# Minibinder design against the ATP synthase epsilon chain

The target is the ATP synthase epsilon chain of an Acidobacteriota bacterium, possibly a single domain of it.

Target sequence: MSTTTLHLEVITPQRTVLSAQVSDLQFPSLTKGYYGILPTHTPLMTPLNDGIIFFSIGNQKKMVTVFGGFAEVGPERVTILAQESETQEQIDFNAAELEYEQALKLLKDSPNEDSVRTAQTLLDRARIRMECSGRTHSR

Starting 78-residue binder: MRRRYVINEEADLVLEFDSDTGEVEISYDGREYRVRFRGLSPEEIEALLEAIIESLRVFAEAGNLPQLRVMLRILARH

Modelled complex:
Amino acid sequence: MSTTTLHLEVITPQRTVLSAQVSDLQFPSLTKGYYGILPTHTPLMTPLNDGIIFFSIGNQKKMVTVFGGFAEVGPERVTILAQESETQEQIDFNAAELEYEQALKLLKDSPNEDSVRTAQTLLDRARIRMECSGRTHSR
Amino acid sequence: MRRRYVINEEADLVLEFDSDTGEVEISYDGREYRVRFRGLSPEEIEALLEAIIESLRVFAEAGNLPQLRVMLRILARH
Repeated sequence: MSTTTLHLEVITPQRTVLSAQVSDLQFPSLTKGYYGILPTHTPLMTPLNDGIIFFSIGNQKKMVTVFGGFAEVGPERVTILAQESETQEQIDFNAAELEYEQALKLLKDSPNEDSVRTAQTLLDRARIRMECSGRTHSR
Repeated sequence: MRRRYVINEEADLVLEFDSDTGEVEISYDGREYRVRFRGLSPEEIEALLEAIIESLRVFAEAGNLPQLRVMLRILARH
């Protein structure tokens, strides 16, 4: 491994979403905020906020969503274990926009704290998916 | 003190956590996987433990056994 890259894997119950040598890796640690990882980082395991993982392959900047996950960091690798994850290219912006509007309606109609919490999670995830898509794909 | 979480009864997936040693033992399909938390505050350990338990539950419920085994092997690297 070069001193400027590390092996990133993103794994969900359904599949391995991504496996690549990457640089400029940042993820949304629950306890540390947006956290940059460089090769030879000391071992770390941390839960993640729902959000976007930023990285580069060569000179190309990339993004992948992470929902419901945690990171396992070693000296030459980072593994993300997530309930759901999509690369920028996998996101359907129109579907995410619909989910956003549906979550807003659900939030408005929520009768209790549990319903509000669920609706807020759905809203946040839809917003993150729209952000990750770059809004350049459809309209 | 030891805490026991039955993650998925059908899969015989169980997690035990010893708060005195910070050691986690996950039992699945007759095998044991050991995970240690080092250099974390009690609050950080609780947050991480919750994330691991929820991920294990979701991975087990998905029914993709090869992928669950991948997760277990990754956790046991620590």

The site is mostly strand surface, including target Ile11, Met45, Pro47, Phe70 and Leu81, with polar Glu9, Glu72 and Gln83 and loop residues such as Pro13 and Thr31. The binder meets it with two helices and adjoining loops.

All structures and binding outcomes here are computed, and none is measured. Each candidate is compared with the baseline, the best design so far, and every edit is to the binder.

## Phe59Ile and Ile74Gly

With Phe59Ile and Ile74Gly, predicted binding is much weaker. In the first helix, Phe59 covers target Ile11, Thr12 and Pro13, while isoleucine reaches only Pro13. In the second, glycine gives up Ile74's packing against target Glu72, Thr79 and Leu81. Both edits remove hydrophobic surface, so either could be responsible.

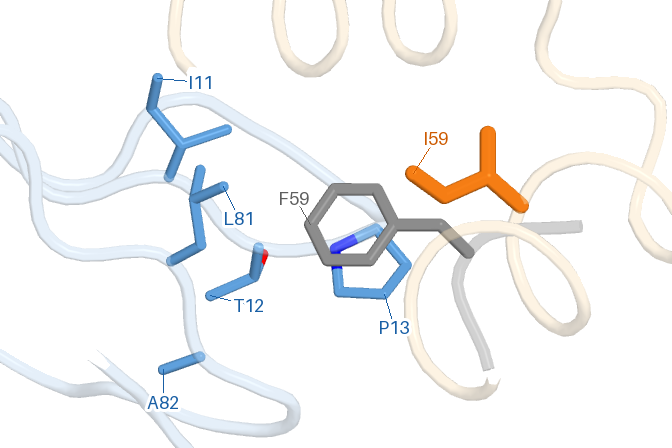
Phe59Ile near target Ile11, Thr12 and Pro13, with the old side chain gray, the new one orange and target residues blue. The close-ups each come from a single predicted structure, whose polar contacts are dashed; a bond that most other predictions lack is treated as absent in the text.

## Leu48Met, Ala62Leu and Gln67Leu

Leu48Met, Ala62Leu and Gln67Leu together score far below the baseline. In the first helix, Met48 adds target Phe70, and Leu62 settles against target Pro13 and Gln14. In the second, leucine cannot make Gln67's hydrogen bonds to the backbone of target Thr12 and Arg15, a loss that may outweigh the added packing.

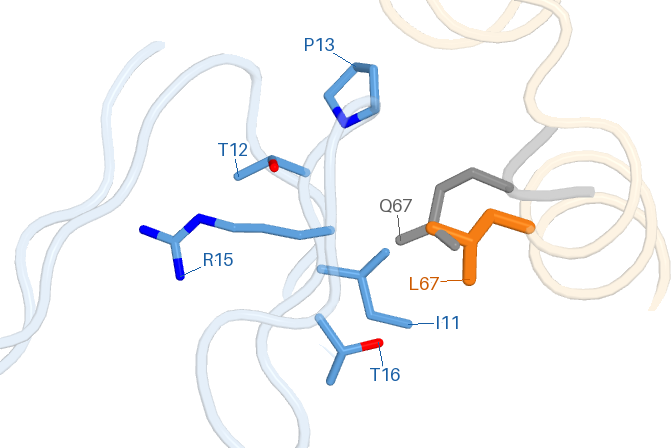
Gln67Leu near target Ile11, Thr12, Pro13 and Arg15.

## Leu48Ile, Glu54Tyr and Phe59Tyr

Leu48Ile, Glu54Tyr and Phe59Tyr greatly weaken predicted binding. Ile48 retains target Met45, Thr46 and Pro47, and Tyr54, also in the first helix, rests on target Gln83. Tyr59 loses target Ile11, and binder Ser55 and Leu75 each lose a contact. No single cause stands out.

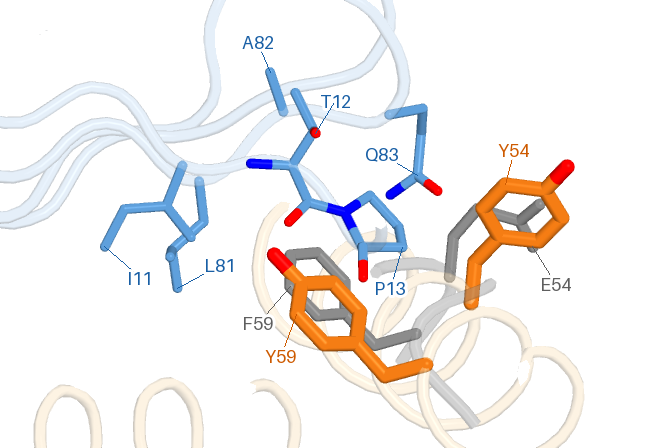
Phe59Tyr and Glu54Tyr near target Ile11, Pro13 and Gln83.

## Leu48Ile and Glu54Arg

The candidate with Leu48Ile and Glu54Arg scores below the baseline. Ile48 loses target Thr46, while Arg54, like the glutamate, only grazes target Gln83. Isoleucine branches closer to the backbone than leucine and may fit this patch less well.

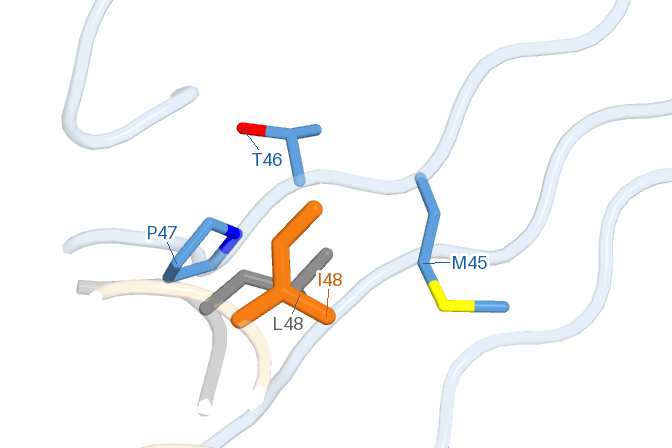
Leu48Ile near target Met45, Thr46 and Pro47.

## Ile53Pro and Phe59Tyr

Ile53Pro with Phe59Tyr gives far weaker predicted binding. Tyr59 trades packing on target Ile11 for hydrogen bonds to the backbone of target Ile11 and Ala82. Position 53 has no lasting target contact either way, but proline lacks the amide hydrogen a helix needs and may distort the first helix.

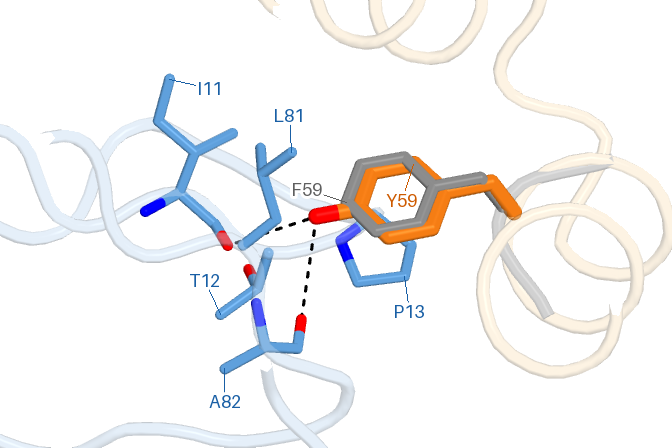
Phe59Tyr near target Ile11, Pro13 and Ala82.

## Leu48Glu and Glu54Gln

With Leu48Glu and Glu54Gln, the design scores well below the baseline. Glu48 retains target Met45 but loses Thr46 and Pro47, and Gln54 has no stable contact. Binder Ser55 and Met71 also leave target Phe70. Placing a charge on this largely nonpolar patch is the likelier problem.

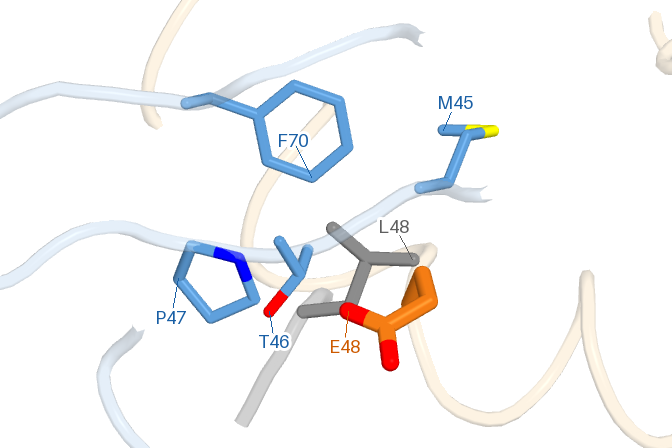
Leu48Glu near target Met45, Thr46 and Pro47.

## Ile26Val, Ala47Leu and Met71Leu

With Ile26Val, Ala47Leu and Met71Leu, predicted binding is stronger, and all three carry into the new baseline. Leu47, in the first helix, packs against target Leu30, which alanine only brushes. Leu71, in the second, keeps methionine's contacts with target Phe70 and Leu81 using a less flexible side chain. Strand position 26 makes no steady contact. Extra hydrophobic contact and reduced flexibility could both help, but the edits cannot be separated.

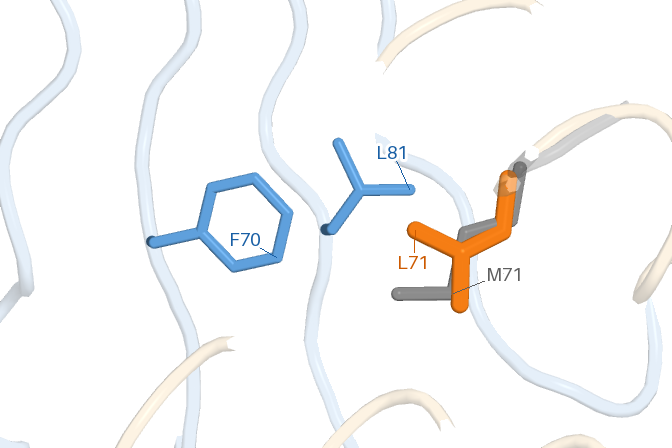
Met71Leu near target Phe70 and Leu81.

## Leu48Asn and Ala51Met

Leu48Asn and Ala51Met score far below the new baseline. Leu48 here touches target Met45, Thr46, Pro47 and Phe70, whereas asparagine retains only Met45. Met51, a helical turn away, keeps target Pro47 and adds Phe70, but binder Leu71 loses Phe70. As with glutamate, a polar residue at 48 seems to cover the patch poorly.

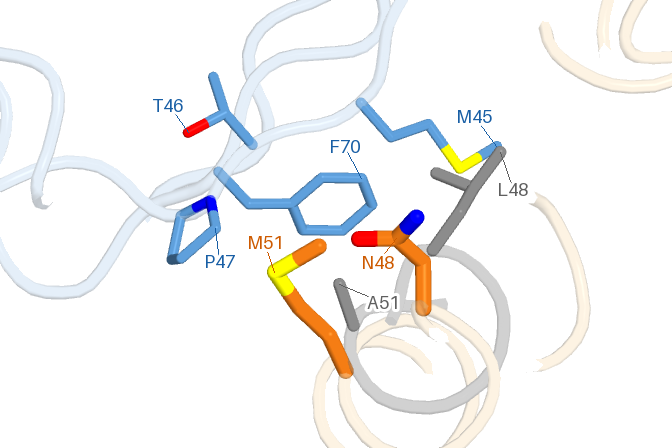
Leu48Asn and Ala51Met near target Met45, Pro47 and Phe70, with the old binder laid onto the new pose.

## Ser55Thr and Val70Lys

Ser55Thr and Val70Lys strengthen predicted binding, and both join the baseline. Thr55, in the first helix, keeps serine's contact with target Phe70 and adds packing and a hydrogen bond with target Gln83. In the second helix, Val70 only skims target Ile11, while lysine lies against it and forms a salt bridge with target Glu9. Each new side chain pairs nonpolar contact with a polar partner, which may offset the loss of Leu48's and Leu71's contacts with target Phe70.

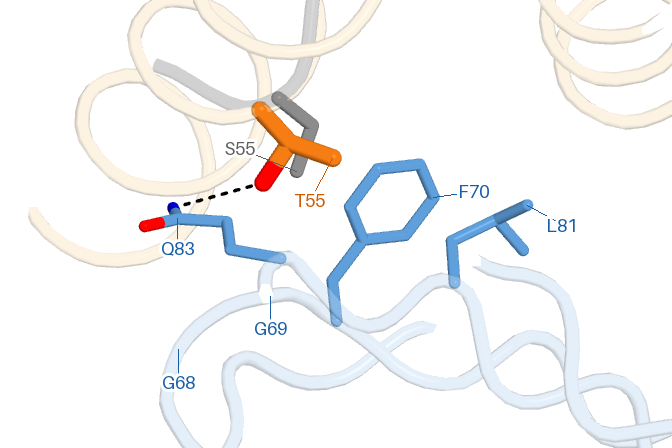
Ser55Thr near target Phe70 and Gln83.

## Glu54Ser and Leu71Asp

With Glu54Ser and Leu71Asp, predicted binding is much weaker. Ser54 gains a hydrogen bond to target Gln83, but Asp71 contacts target Ile11 in place of Leu81. Binder Asn64 and Gln67 each lose a backbone hydrogen bond. A carboxylate among hydrophobic residues probably unsettles the interface.

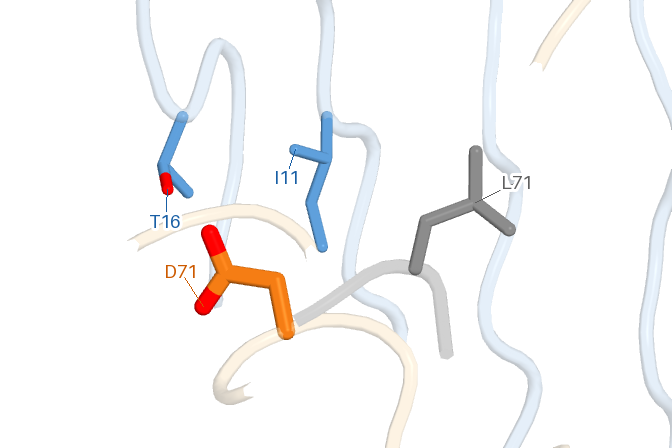
Leu71Asp near target Ile11 and Thr16, with the old binder laid onto the new pose.

## Ile52Val and His78Gly

Ile52Val and His78Gly score about level with the baseline, which stays unchanged. Valine, though smaller, still packs against target Phe70 from the first helix. Glycine at the binder's C-terminus gives up most of histidine's contact with target Met45, suggesting that this contact contributes little.

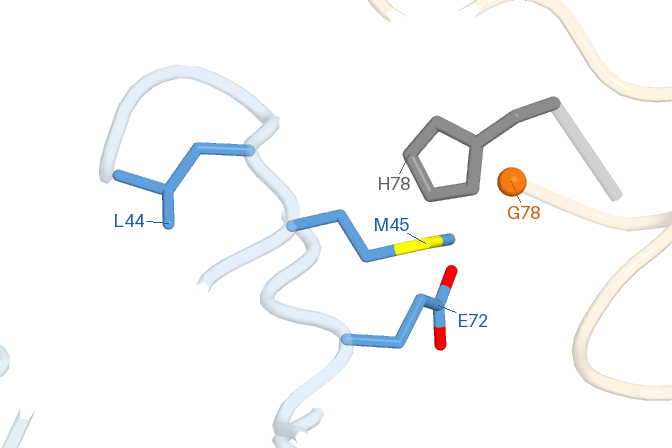
His78Gly near target Met45 and Glu72.

## Phe37Thr, Ala51Leu and Ile52Met

Phe37Thr, Ala51Leu and Ile52Met leave predicted binding far weaker. Loop position 37 loses a marginal contact with target Met45. Leu51 adds target Gly68 to Pro47, and Met52 stays on target Phe70, but Thr55 loses its hydrogen bond to target Gln83. The larger residue at 51 may displace the helix, or removing Phe37 may disturb the binder's fold.

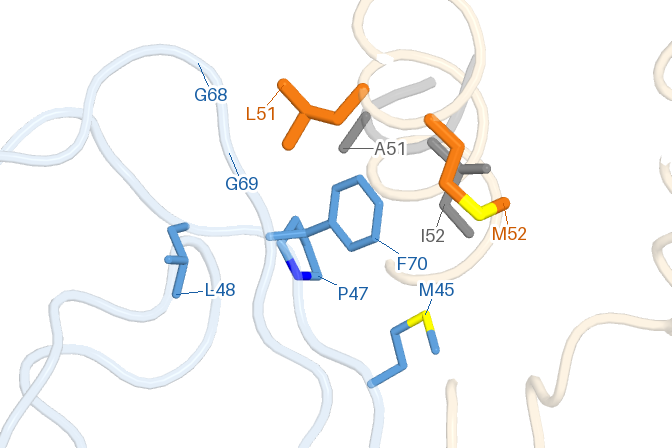
Ala51Leu and Ile52Met near target Pro47, Gly68 and Phe70.

## Glu54Arg and Phe59Tyr

Glu54Arg with Phe59Tyr leaves predicted binding essentially unchanged, and neither is kept. Arg54 again only grazes target Gln83. Tyr59 preserves all of phenylalanine's packing and hydrogen-bonds to the backbone of target Ile11 and Ala82. Tyrosine can therefore fit, so its earlier losses may reflect the accompanying edits or the different baseline.

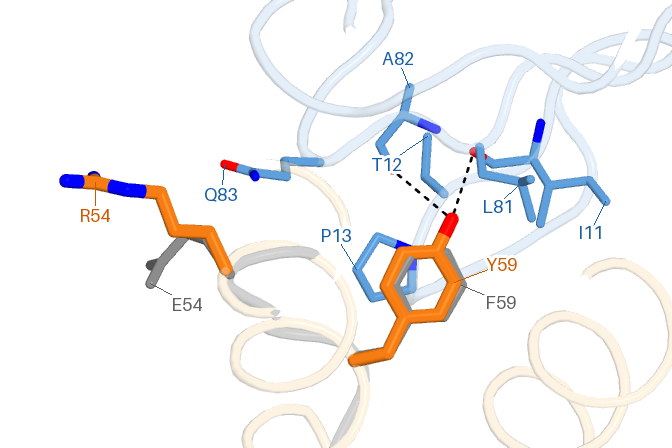
Phe59Tyr and Glu54Arg near target Ile11, Ala82 and Gln83.

## Glu23Thr and His78Gly

The Glu23Thr and His78Gly candidate roughly ties with the baseline and is not adopted. Strand position 23 has no consistent target contact with either residue, and Gly78 loses target Met45. The terminal histidine again looks dispensable.

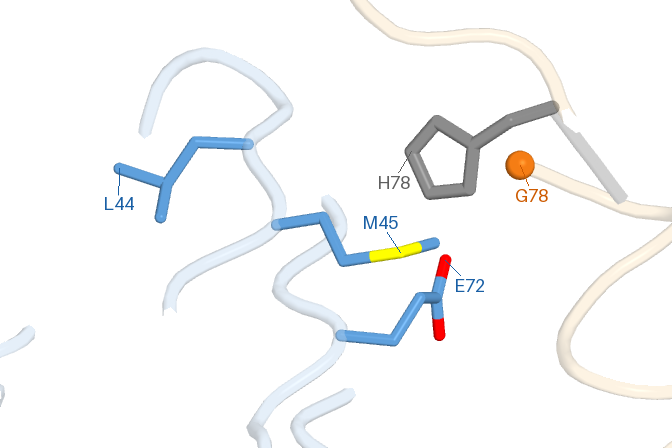
His78Gly near target Leu44, Met45 and Glu72.

## Leu40His, Phe59Val and Ile74Glu

Leu40His, Phe59Val and Ile74Glu score far below the baseline. Loop residue His40 gains packing and a backbone hydrogen bond with target Met45, but Val59 reaches only target Pro13. Glu74 forms a salt bridge with target Arg77 and a hydrogen bond with Thr79, yet loses target Leu81 and sits near the like-charged target Glu9. The new polar contacts apparently cannot repay the lost packing and possible repulsion.

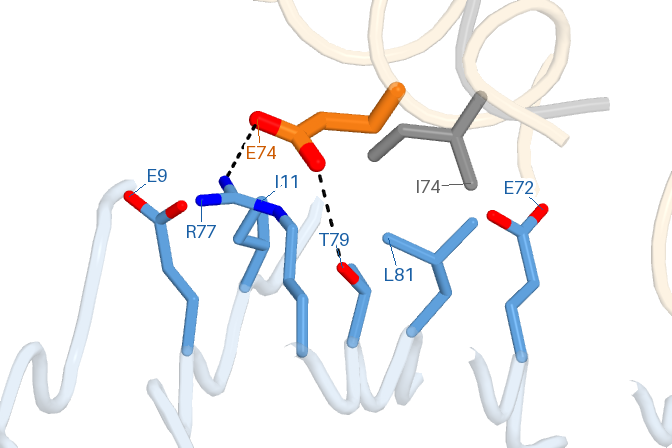
Ile74Glu near target Glu9, Arg77, Thr79 and Leu81.

## Thr55Leu, Val58Leu and Ala62Trp

With Thr55Leu, Val58Leu and Ala62Trp, predicted binding is weaker. Along the first helix, Leu55 adds target Leu81 and Ala82 but cannot hydrogen-bond to target Gln83, on which Leu58 still rests. Trp62 covers target Pro13 and Gln14, while Asn64 loses its hydrogen bond to the target Pro13 backbone. The added bulk seems not to compensate for these lost bonds.

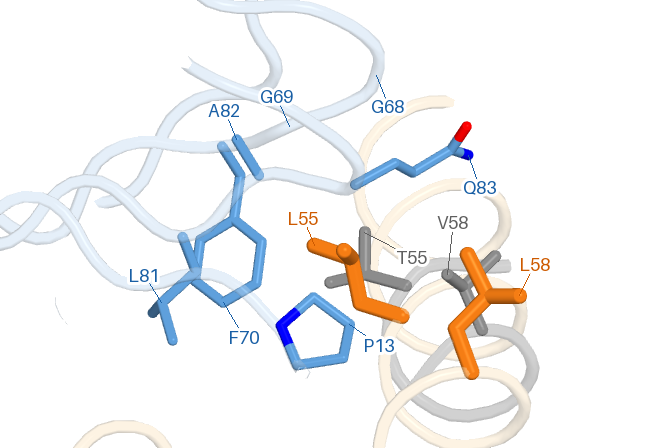
Thr55Leu and Val58Leu near target Phe70, Leu81 and Gln83.

## The final design

The best design carries Ile26Val, Ala47Leu, Ser55Thr, Val70Lys and Met71Leu. It scores far above the start, and its interface is predicted with confidence.

Final sequence: MRRRYVINEEADLVLEFDSDTGEVEVSYDGREYRVRFRGLSPEEIELLLEAIIETLRVFAEAGNLPQLRKLLRILARH

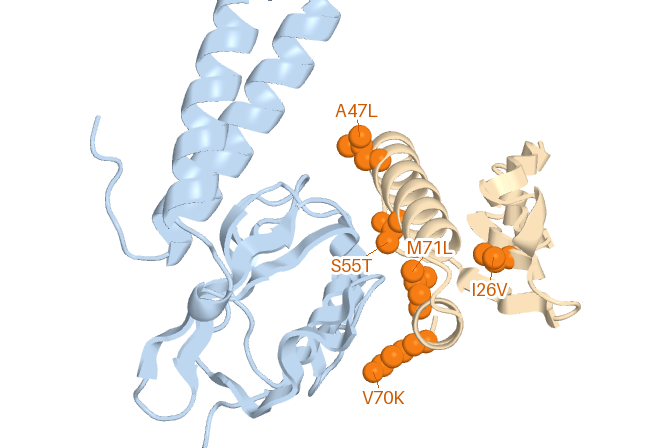
The final complex, with the target pale blue, the binder pale orange and side chains that differ from the start as orange spheres.

## What this target wants from a binder

The predictions favor a hydrophobic core: leucine at binder position 48 over target Met45 to Pro47, an aromatic ring at 59 over target Ile11 to Pro13, and Leu71 and Ile74 against target Leu81. Binder Leu75 and isoleucine or valine at 52 cover target Phe70. Leu47 belongs to a favored set of edits, though its final contact is with target Thr31.

Around that core, they favor matched polar groups: Thr55 for target Gln83, Lys70 for target Glu9, and Asn64 and Gln67 for the target backbone from Thr12 to Arg15. Binder positions 23 and 78 look tolerant.

The predictions disfavor polar residues at 48, acids at 71 or 74, glycine at 74, smaller aliphatic residues at 59, proline in the first helix, and extra bulk at 51 or 62. Every candidate combines edits, so these preferences for single positions remain inferences.